# Shaping a minibinder against a methyltransferase

The surface this binder covers on its target, a methyltransferase, runs from exposed strands, across a loop bearing tryptophan, proline and valine, to a helix with charged side chains.

Target sequence: MNAQANAGYFDNIYQQPDPFGYATRWYETRKRDILLATLPRTTFARGWELGCSNGEATRGLAARCDYLLATDMSAAAVEQAKQRVGERSNVEILQACHPQQWPVGSFNLIVLSEIGYYLATAELEDLIVRIQNALTADGLLVACHWKHPFEQAQQDGTEVHACIARLLTLPVAYRYDDSDFVLEAWTAQPLSVAQQEGLR

Starting binder, 80 residues: HDDDEDEEELEELLQELLDMLESGEYTLEEFIERLREYLELRRRSGVASFMVPRELHERLEEVMERQGMSYGEFMRRLFQ

Folding the sequences together gives this model.
């Protein structure tokens, strides 16, 4: 099952306001808080959330970006995200299927959360290469994925992160790995936050 | 105006500009300036992102490389 084949599936699911419990489950709130807390800058010039779902993480990411592009293949998810985020001059929320549609521009932050395991290996590999080309020289890729198998997944989150690590030519910046999900980031930025602030 | 019509307009413009560049009717500088003017006009209308079909994006990258300009430098000049 590939990304295009999943569009109808997600449109049907998003006929409900919060079909995955993103707004109400503490598990989801905690994961989102961890993702945002690990970001090594207070502000990124241009961010892209690839697979924004109903927009729950989009609001937090918008506060960390001068400009945020949020995309999802599901028109219903995009509509929910627009309603949740509200009118913000620095955020654009668009329906798009990747890689069939691709933004003109480069990004300092790309977030790939909870969509990689829906892709077949070849599709994921192609997406990773395109993502790396879309990053600025100082850009950060953050990926976050559920680790356990489920019916619609073509691979598990551990396999997705192994694939990214194999293909991406950027060093690992940080990793949080627990029983249920893995959060991992890559960047060519040579300095840690402590180094940039002169603490070491 | 209609968002679908705007996307088609961008695709058609980009294809025409690439054709003109490859035919020699436009220099690389004229190509960049014309595209920048269009993107600035859209930005003033409240649209800041430009989604294009993958194949057109790939053509843009290939043409820039043949012109001797890295895609990163092209992007910097386009959005400066």
């Amino acid at each position: 099952m590939n990304a295009q084949a999943n569009a109808g599936y997600f449109d049907n699911i998003y006929q409900q306001p919060d079909p995955f419990g993103y707004a109400t489950r503490w598990y989801e709130t905690r994961k989102r808080d961890i993702l945002l807390a690990t970001l090594p800058r207070t502000t990124f010039a241009r961010g892209w959330e690839l697979g924004c779902s109903n927009g729950e993480a989009t609001r937090g990411l918008a506060a960390r970006c001068d400009y945020l592009l949020a995309t999802d293949m599901s028109a219903a998810a995009v509509e929910q995200a627009k309603q949740r985020v509200g009118e913000r001059s620095n955020v654009e929320i668009l329906q798009a299927c990747h890689p069939q549609q691709w933004p003109v521009g480069s990004f300092n932050l790309i977030v790939l959360s909870e969509i990689g395991y829906y892709l077949a290996t070849a599709e994921l590999e192609d997406l990773i290469v395109r993502i790396q080309n879309a990053l600025t020289a100082d850009g950060l890729l953050v990926a976050c994925h559920w680790k356990h198998p489920f019916e619609q997944a073509q691979q598990d989150g551990t396999e997705v992160h192994a694939c990214i690590a194999r293909l991406l030519t950027l060093p690992v910046a940080y990793r949080y790995d627990d029983s249920d999900f893995v959060l991992e980031a890559w960047t060519a930025q040579p300095l840690s936050v402590a180094q940039q602030e002169g603490l070491r | 105006h209609d968002d679908d019509e705007d996307e088609e307009e961008l695709e058609e413009l980009l294809q025409e500009l690439l054709d003109m560049l490859e035919s020699g009717e436009y220099t690389l500088e004229e190509f960049i300036e014309r595209l920048r003017e269009y993107l600035e006009l859209r930005r003033r209308s409240g649209v800041a992102s430009f989604m294009v079909p993958r194949e057109l994006h790939e053509r843009l990258e290939e043409v820039m490389e043949r012109q001797g300009m890295s895609y990163g430098e092209f992007m910097r000049r386009l959005f400066q």

At the outset, binder residues 49 to 53 form a strand that lies along the target loop, while the binder's third and fourth helices meet the neighboring surface. All structures and binding effects here are computed, and none has been measured.

## Step 1: S49A/M51H/F79Q

What happens with S49A/M51H/F79Q, which alters the binder's strand and fourth helix?

Result: The variant is expected to be a far weaker binder, and the start remains the running best. Originally, S49 hydrogen-bonds to target E92, M51 nestles among target A96, H98 and Q101 to P103, and F79 covers target V104 and G105. The variant cannot be placed reliably. Making nonpolar contacts polar is a plausible cause.

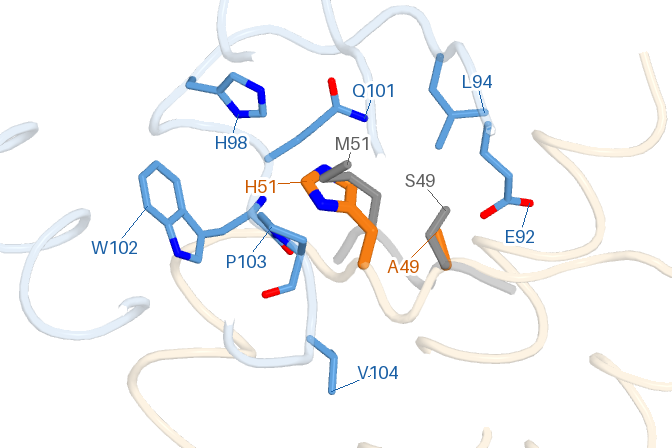
M51H/S49A laid onto the earlier pose near target E92, H98 and W102, with old side chains gray, new ones orange and target residues blue. In every panel, a dashed line is a polar contact in that particular model; the text counts only contacts that most of the models share.

## Step 2: V52F/P53V

How does the end of the strand respond to V52F/P53V?

Result: This pair is predicted to weaken binding greatly and is dropped. V52 pairs its backbone with target W102 and rests against target V104, while P53 only grazes target Q100. No dependable pose emerges, perhaps because phenylalanine crowds the pairing or losing proline loosens the strand.

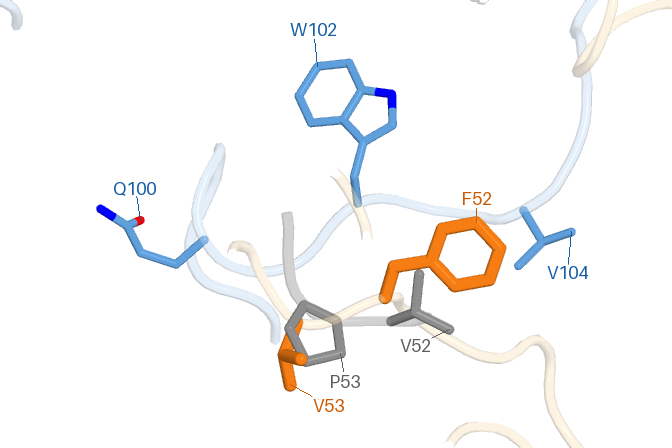
V52F/P53V beside target Q100, W102 and V104.

## Step 3: S49M/H57Y

What follows from S49M/H57Y, in the strand and third helix?

Result: A weaker binder is expected, so neither mutation is kept. Methionine lacks the hydroxyl that S49 offers target E92. H57 lies against target W102 and V104 and hydrogen-bonds to the P103 backbone, a fit tyrosine may be too long to reproduce. The new arrangement is uncertain.

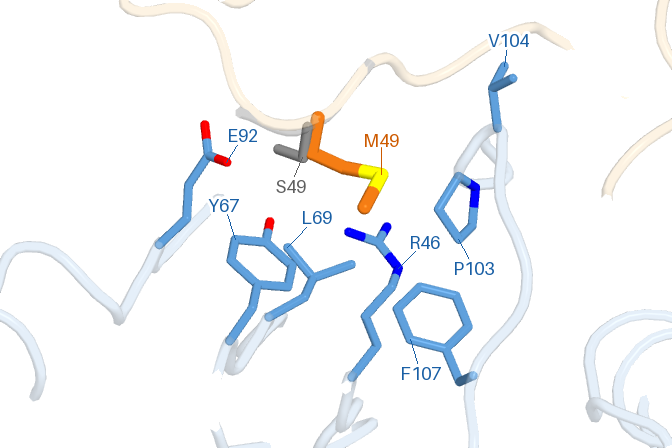
S49M near target Y67, L69 and E92.

## Step 4: M51F/E58I

Suppose the same two segments receive M51F/E58I instead?

Result: Binding is predicted to weaken, and the running best stands. Isoleucine cannot keep the salt bridge from E58 to target R130, and a rigid ring may fit around target H98 and W102 less well than flexible methionine. Without a trustworthy pose, both explanations are conjecture.

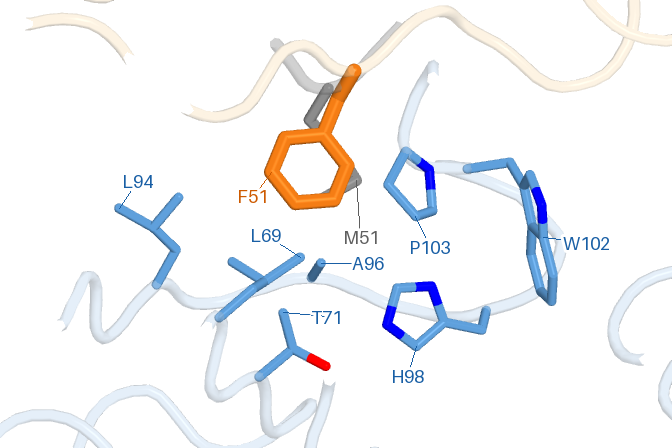
M51F among target L69, H98, W102 and P103.

## Step 5: S49Y

What does S49Y do alone in the strand?

Result: Predicted binding is about the same, and serine stays. Tyrosine gives up the hydrogen bonding to target E92 and merely brushes Y67, E92 and L94; binder F79 also loses contact with target V104. Serine's hydrogen bonding therefore seems dispensable.

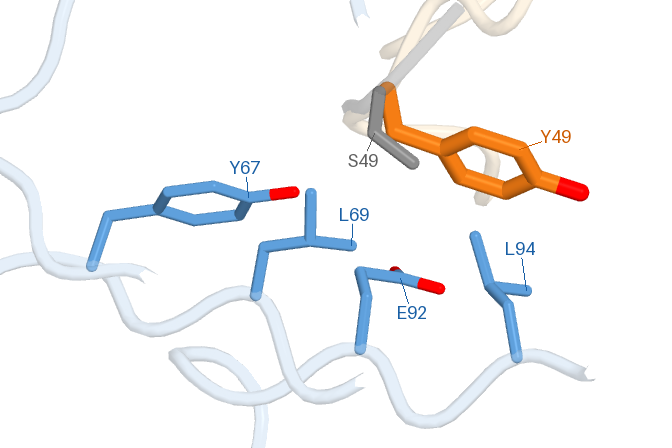
S49Y near target Y67, L69, E92 and L94.

## Step 6: A48R/R54S

What if A48R/R54S adds an arginine before the strand and removes one after it?

Result: Little change in binding is expected, and the pair is not adopted. R48 retains alanine's contacts with target Y67 and E92 and reaches the S89 backbone, while binder S49 gains a hydrogen bond to target Y67. S54 loses contact with target R130 but keeps the backbone pairing with Q100 and hydrogen-bonds to the P99 backbone. Gains and losses may cancel.

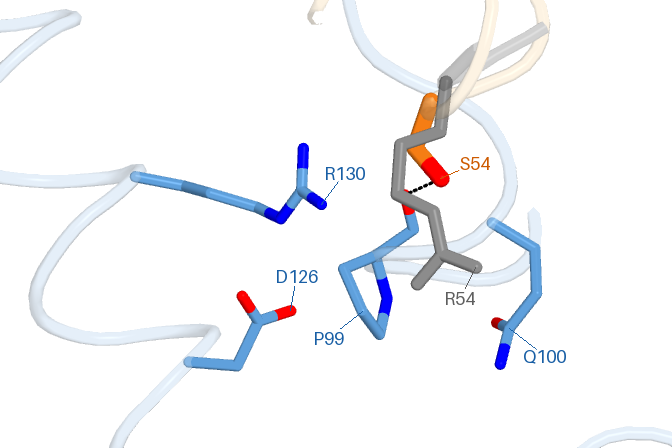
R54S beside target P99, Q100, D126 and R130.

## Step 7: R54N/L78M

How does R54N/L78M, in the third and fourth helices, compare?

Result: It is predicted to weaken binding and is set aside. R54 lies along target P99, Q100 and R130, whereas L78 scarcely reaches target V104. The variant has no reliable pose, and since serine was tolerated at 54 in step 6, losing arginine is not a clear explanation.

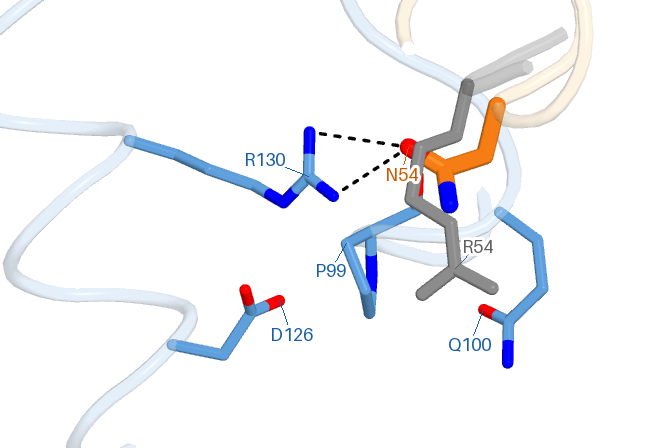
R54N beside target P99, Q100, D126 and R130.

## Step 8: V47P/A48R/E58D

What comes of V47P/A48R/E58D, in the loop before the strand and the third helix?

Result: This design is expected to be a far stronger binder and becomes the running best. Position 47 still only skims target E92. R48 leans on E92, replacing alanine's backbone hydrogen bond there and its contact with target Y67. D58 keeps the salt bridge to target R130. Binder S49 and M51 now reach target L69, and S49 hydrogen-bonds to target Y67. The strand may be better seated, but no single mutation can take credit.

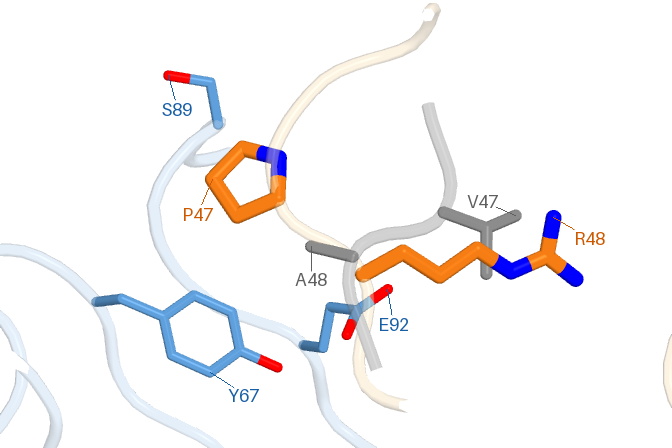
A48R/V47P near target Y67, S89 and E92.

## Step 9: V52N/E61V

Where does V52N/E61V, in the strand and third helix, lead?

Result: A large weakening of binding is predicted, and both mutations are discarded. E61 hardly meets target N133, but V52 sits centrally against target W102 and V104. The variant's placement is unresolved; polar asparagine probably makes a poor neighbor for the target's valine.

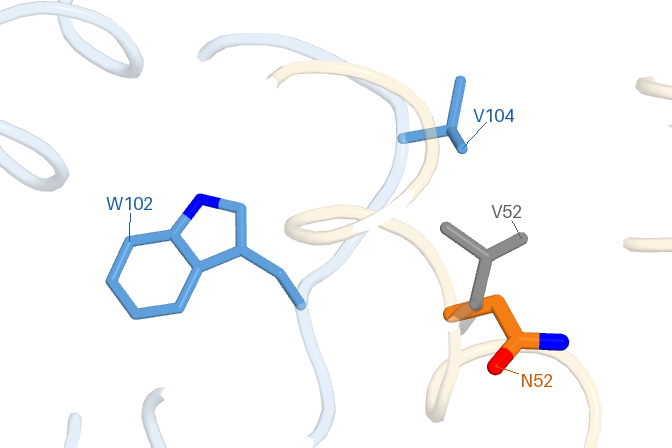
V52N laid onto the earlier pose beside target W102 and V104.

## Step 10: M51E/H57W/D58E

And M51E/H57W/D58E, again in the strand and third helix?

Result: The expected binder is much weaker, leaving the running best in place. The pose shifts. E51 leaves methionine's site around target L69, H98, W102 and P103 and just grazes N133. W57 moves from target W102 and P103 to V104 and G105, and E58 loses the bridge to target R130. The cost of burying a charge at 51 could drive this rearrangement.

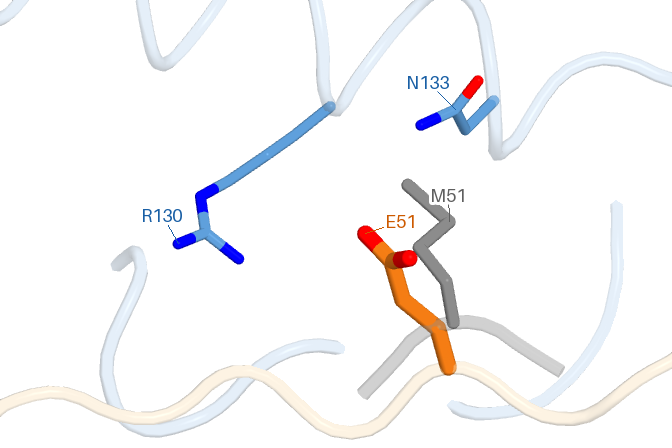
M51E near target R130 and N133, with the old binder laid onto the new pose.

## Step 11: Y71N/M75S

What happens when Y71N/M75S puts small polar residues on the fourth helix?

Result: The pair is predicted to strengthen binding and joins the running best. Y71 only brushed target G105 and N133; N71 hydrogen-bonds to the N133 backbone and, through its own backbone, to target S106. S75 gives up methionine's contact with target V104, stays against G105 and S106, and bonds to the S106 backbone. Binder L60 gains target V104 and binder F79 gains target R46, while S49 lets go of target Y67 and L69. Short polar groups appear to suit this exposed backbone.

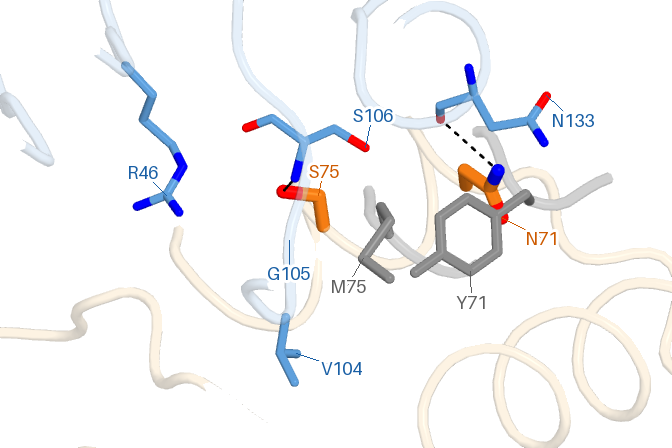
M75S/Y71N near target V104, G105, S106 and N133.

## Step 12: R48P

What does R48P do in the loop before the strand?

Result: Binding is expected to hold about level, and arginine is retained. R48 here touches target Y67 and E92 and hydrogen-bonds to the S89 backbone. Proline makes only glancing contact with Y67 and E92, suggesting that these interactions contribute little.

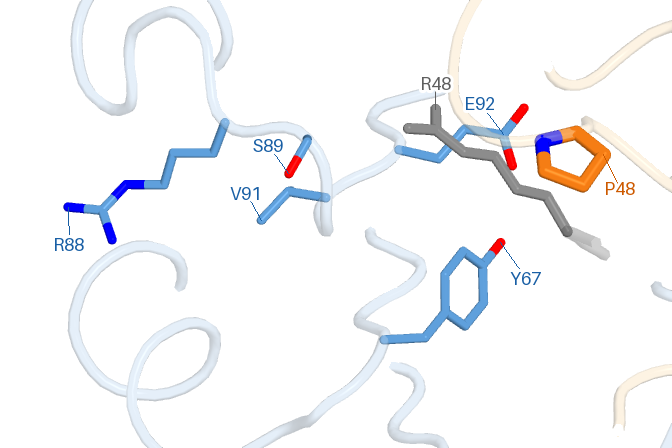
R48P near target Y67, S89 and E92.

## Step 13: M51Q/H57G/L60M

How do the strand and third helix take M51Q/H57G/L60M?

Result: Predicted binding weakens sharply, so the set is dropped. Q51 keeps target W102 and P103 but loses A96, H98 and Q101. G57 loses histidine's hold on target W102 and P103, while M60 still meets V104. Binder S49 gains target Y67, but N71 loses its bond to target S106 and F79 its contact with target G105. Thinner central packing is the likely cause.

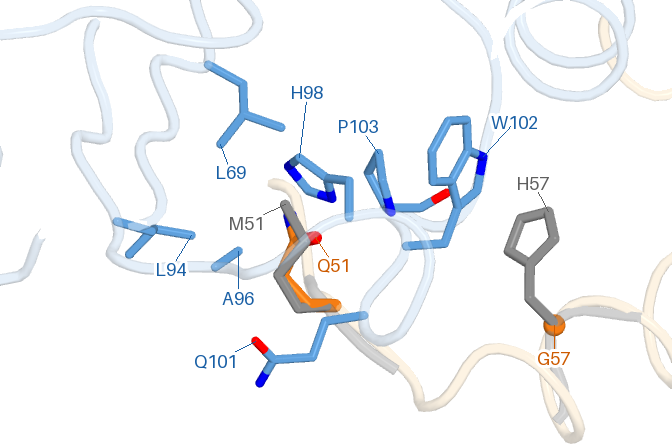
M51Q/H57G among target A96, H98, Q101, W102 and P103.

## Step 14: E7Q

What about E7Q, which removes a charge from the first helix?

Result: No real difference in binding is predicted, and E7 stays. Its faint contact with target Q101 disappears, as does the packing of binder R48 against target Y67 and E92. Both positions seem peripheral.

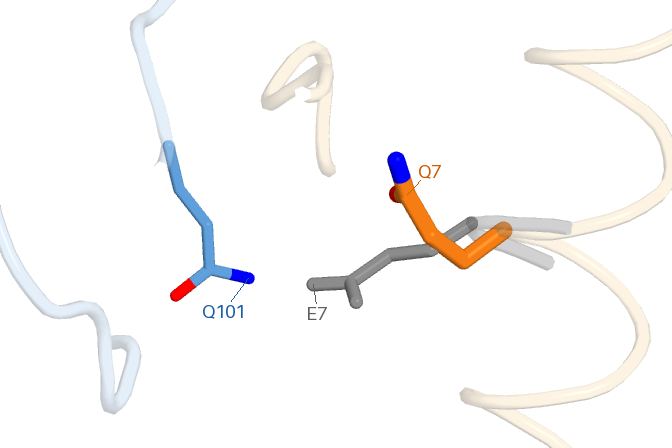
E7Q near target Q101.

## Step 15: S45G/F50W/P53N

What is the effect of S45G/F50W/P53N, in the second helix and strand?

Result: A comparable binder is expected, and the running best is unchanged. W50 preserves the backbone pairing with target V104, which may matter more than the choice of ring. Positions 45 and 53 stay at the fringe, by target S89 and Q100. Binder S49 gains target L69, while F79 loses target G105.

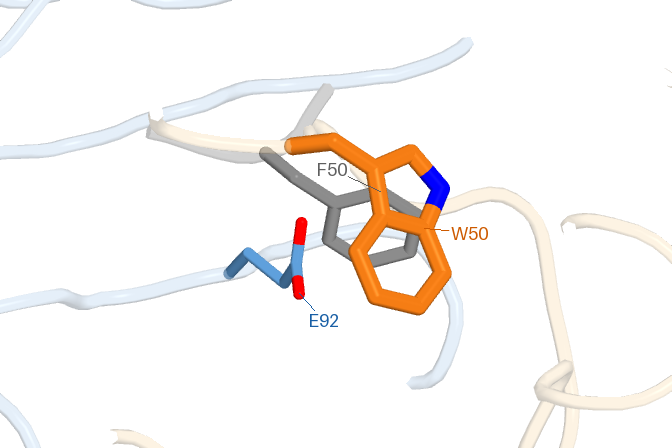
F50W with target E92.

## Step 16: P47V

What happens when P47V restores the loop's original valine?

Result: The reversal is predicted to strengthen binding and is carried forward. Proline only skims target R46, and valine only skims target E92, so the contacts do not explain the gain. It hints that proline was not what helped in step 8, although the binder has changed since.

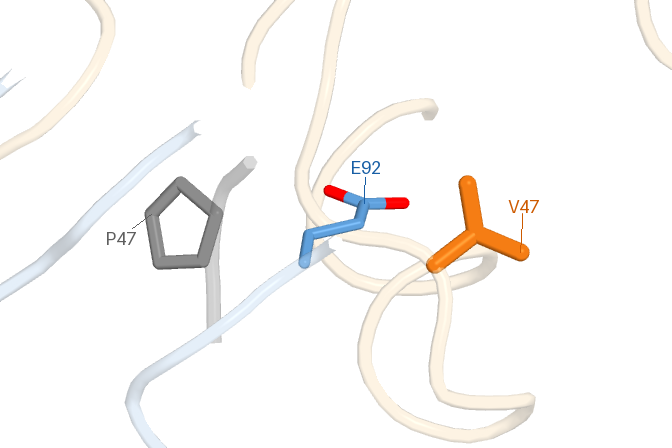
P47V near target E92, with the old binder laid onto the new pose.

## What this target wants

The best design overall comes from step 16, carries A48R/E58D/Y71N/M75S, and is expected to be a far stronger binder than the start.

Final sequence: HDDDEDEEELEELLQELLDMLESGEYTLEEFIERLREYLELRRRSGVRSFMVPRELHDRLEEVMERQGMSNGEFSRRLFQ

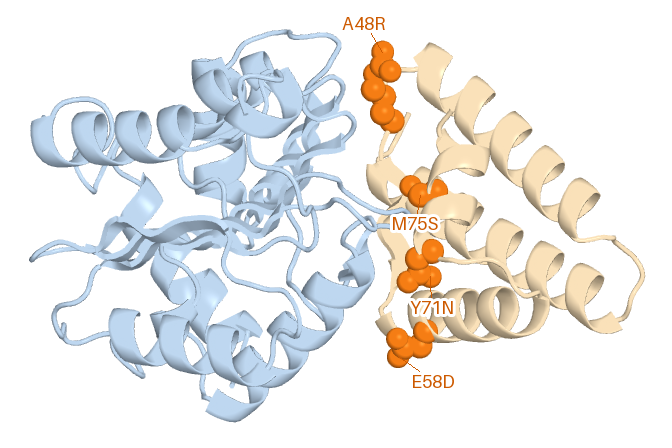
The final complex, with the target pale blue, the binder pale orange and side chains that differ from the start as orange spheres.

The predictions favor a binder strand whose backbone at 50 and 52 pairs with target V104 and W102, with flexible, nonpolar methionine at 51 and compact valine at 52. In the third helix, they favor histidine at 57 against target W102 and P103, and an acid at 58 facing target R130. In the fourth, small polar residues at 71 and 75 suit the target backbone at N133 and S106, while binder L60 and F79 cover target V104.

Binder positions 7, 48 and 49 look tolerant, and valine is preferred to proline at 47. The predictions argue against polar, charged or aromatic replacements at 51, bulky or polar ones at 52, and replacing H57, though each of these was tried only alongside other mutations.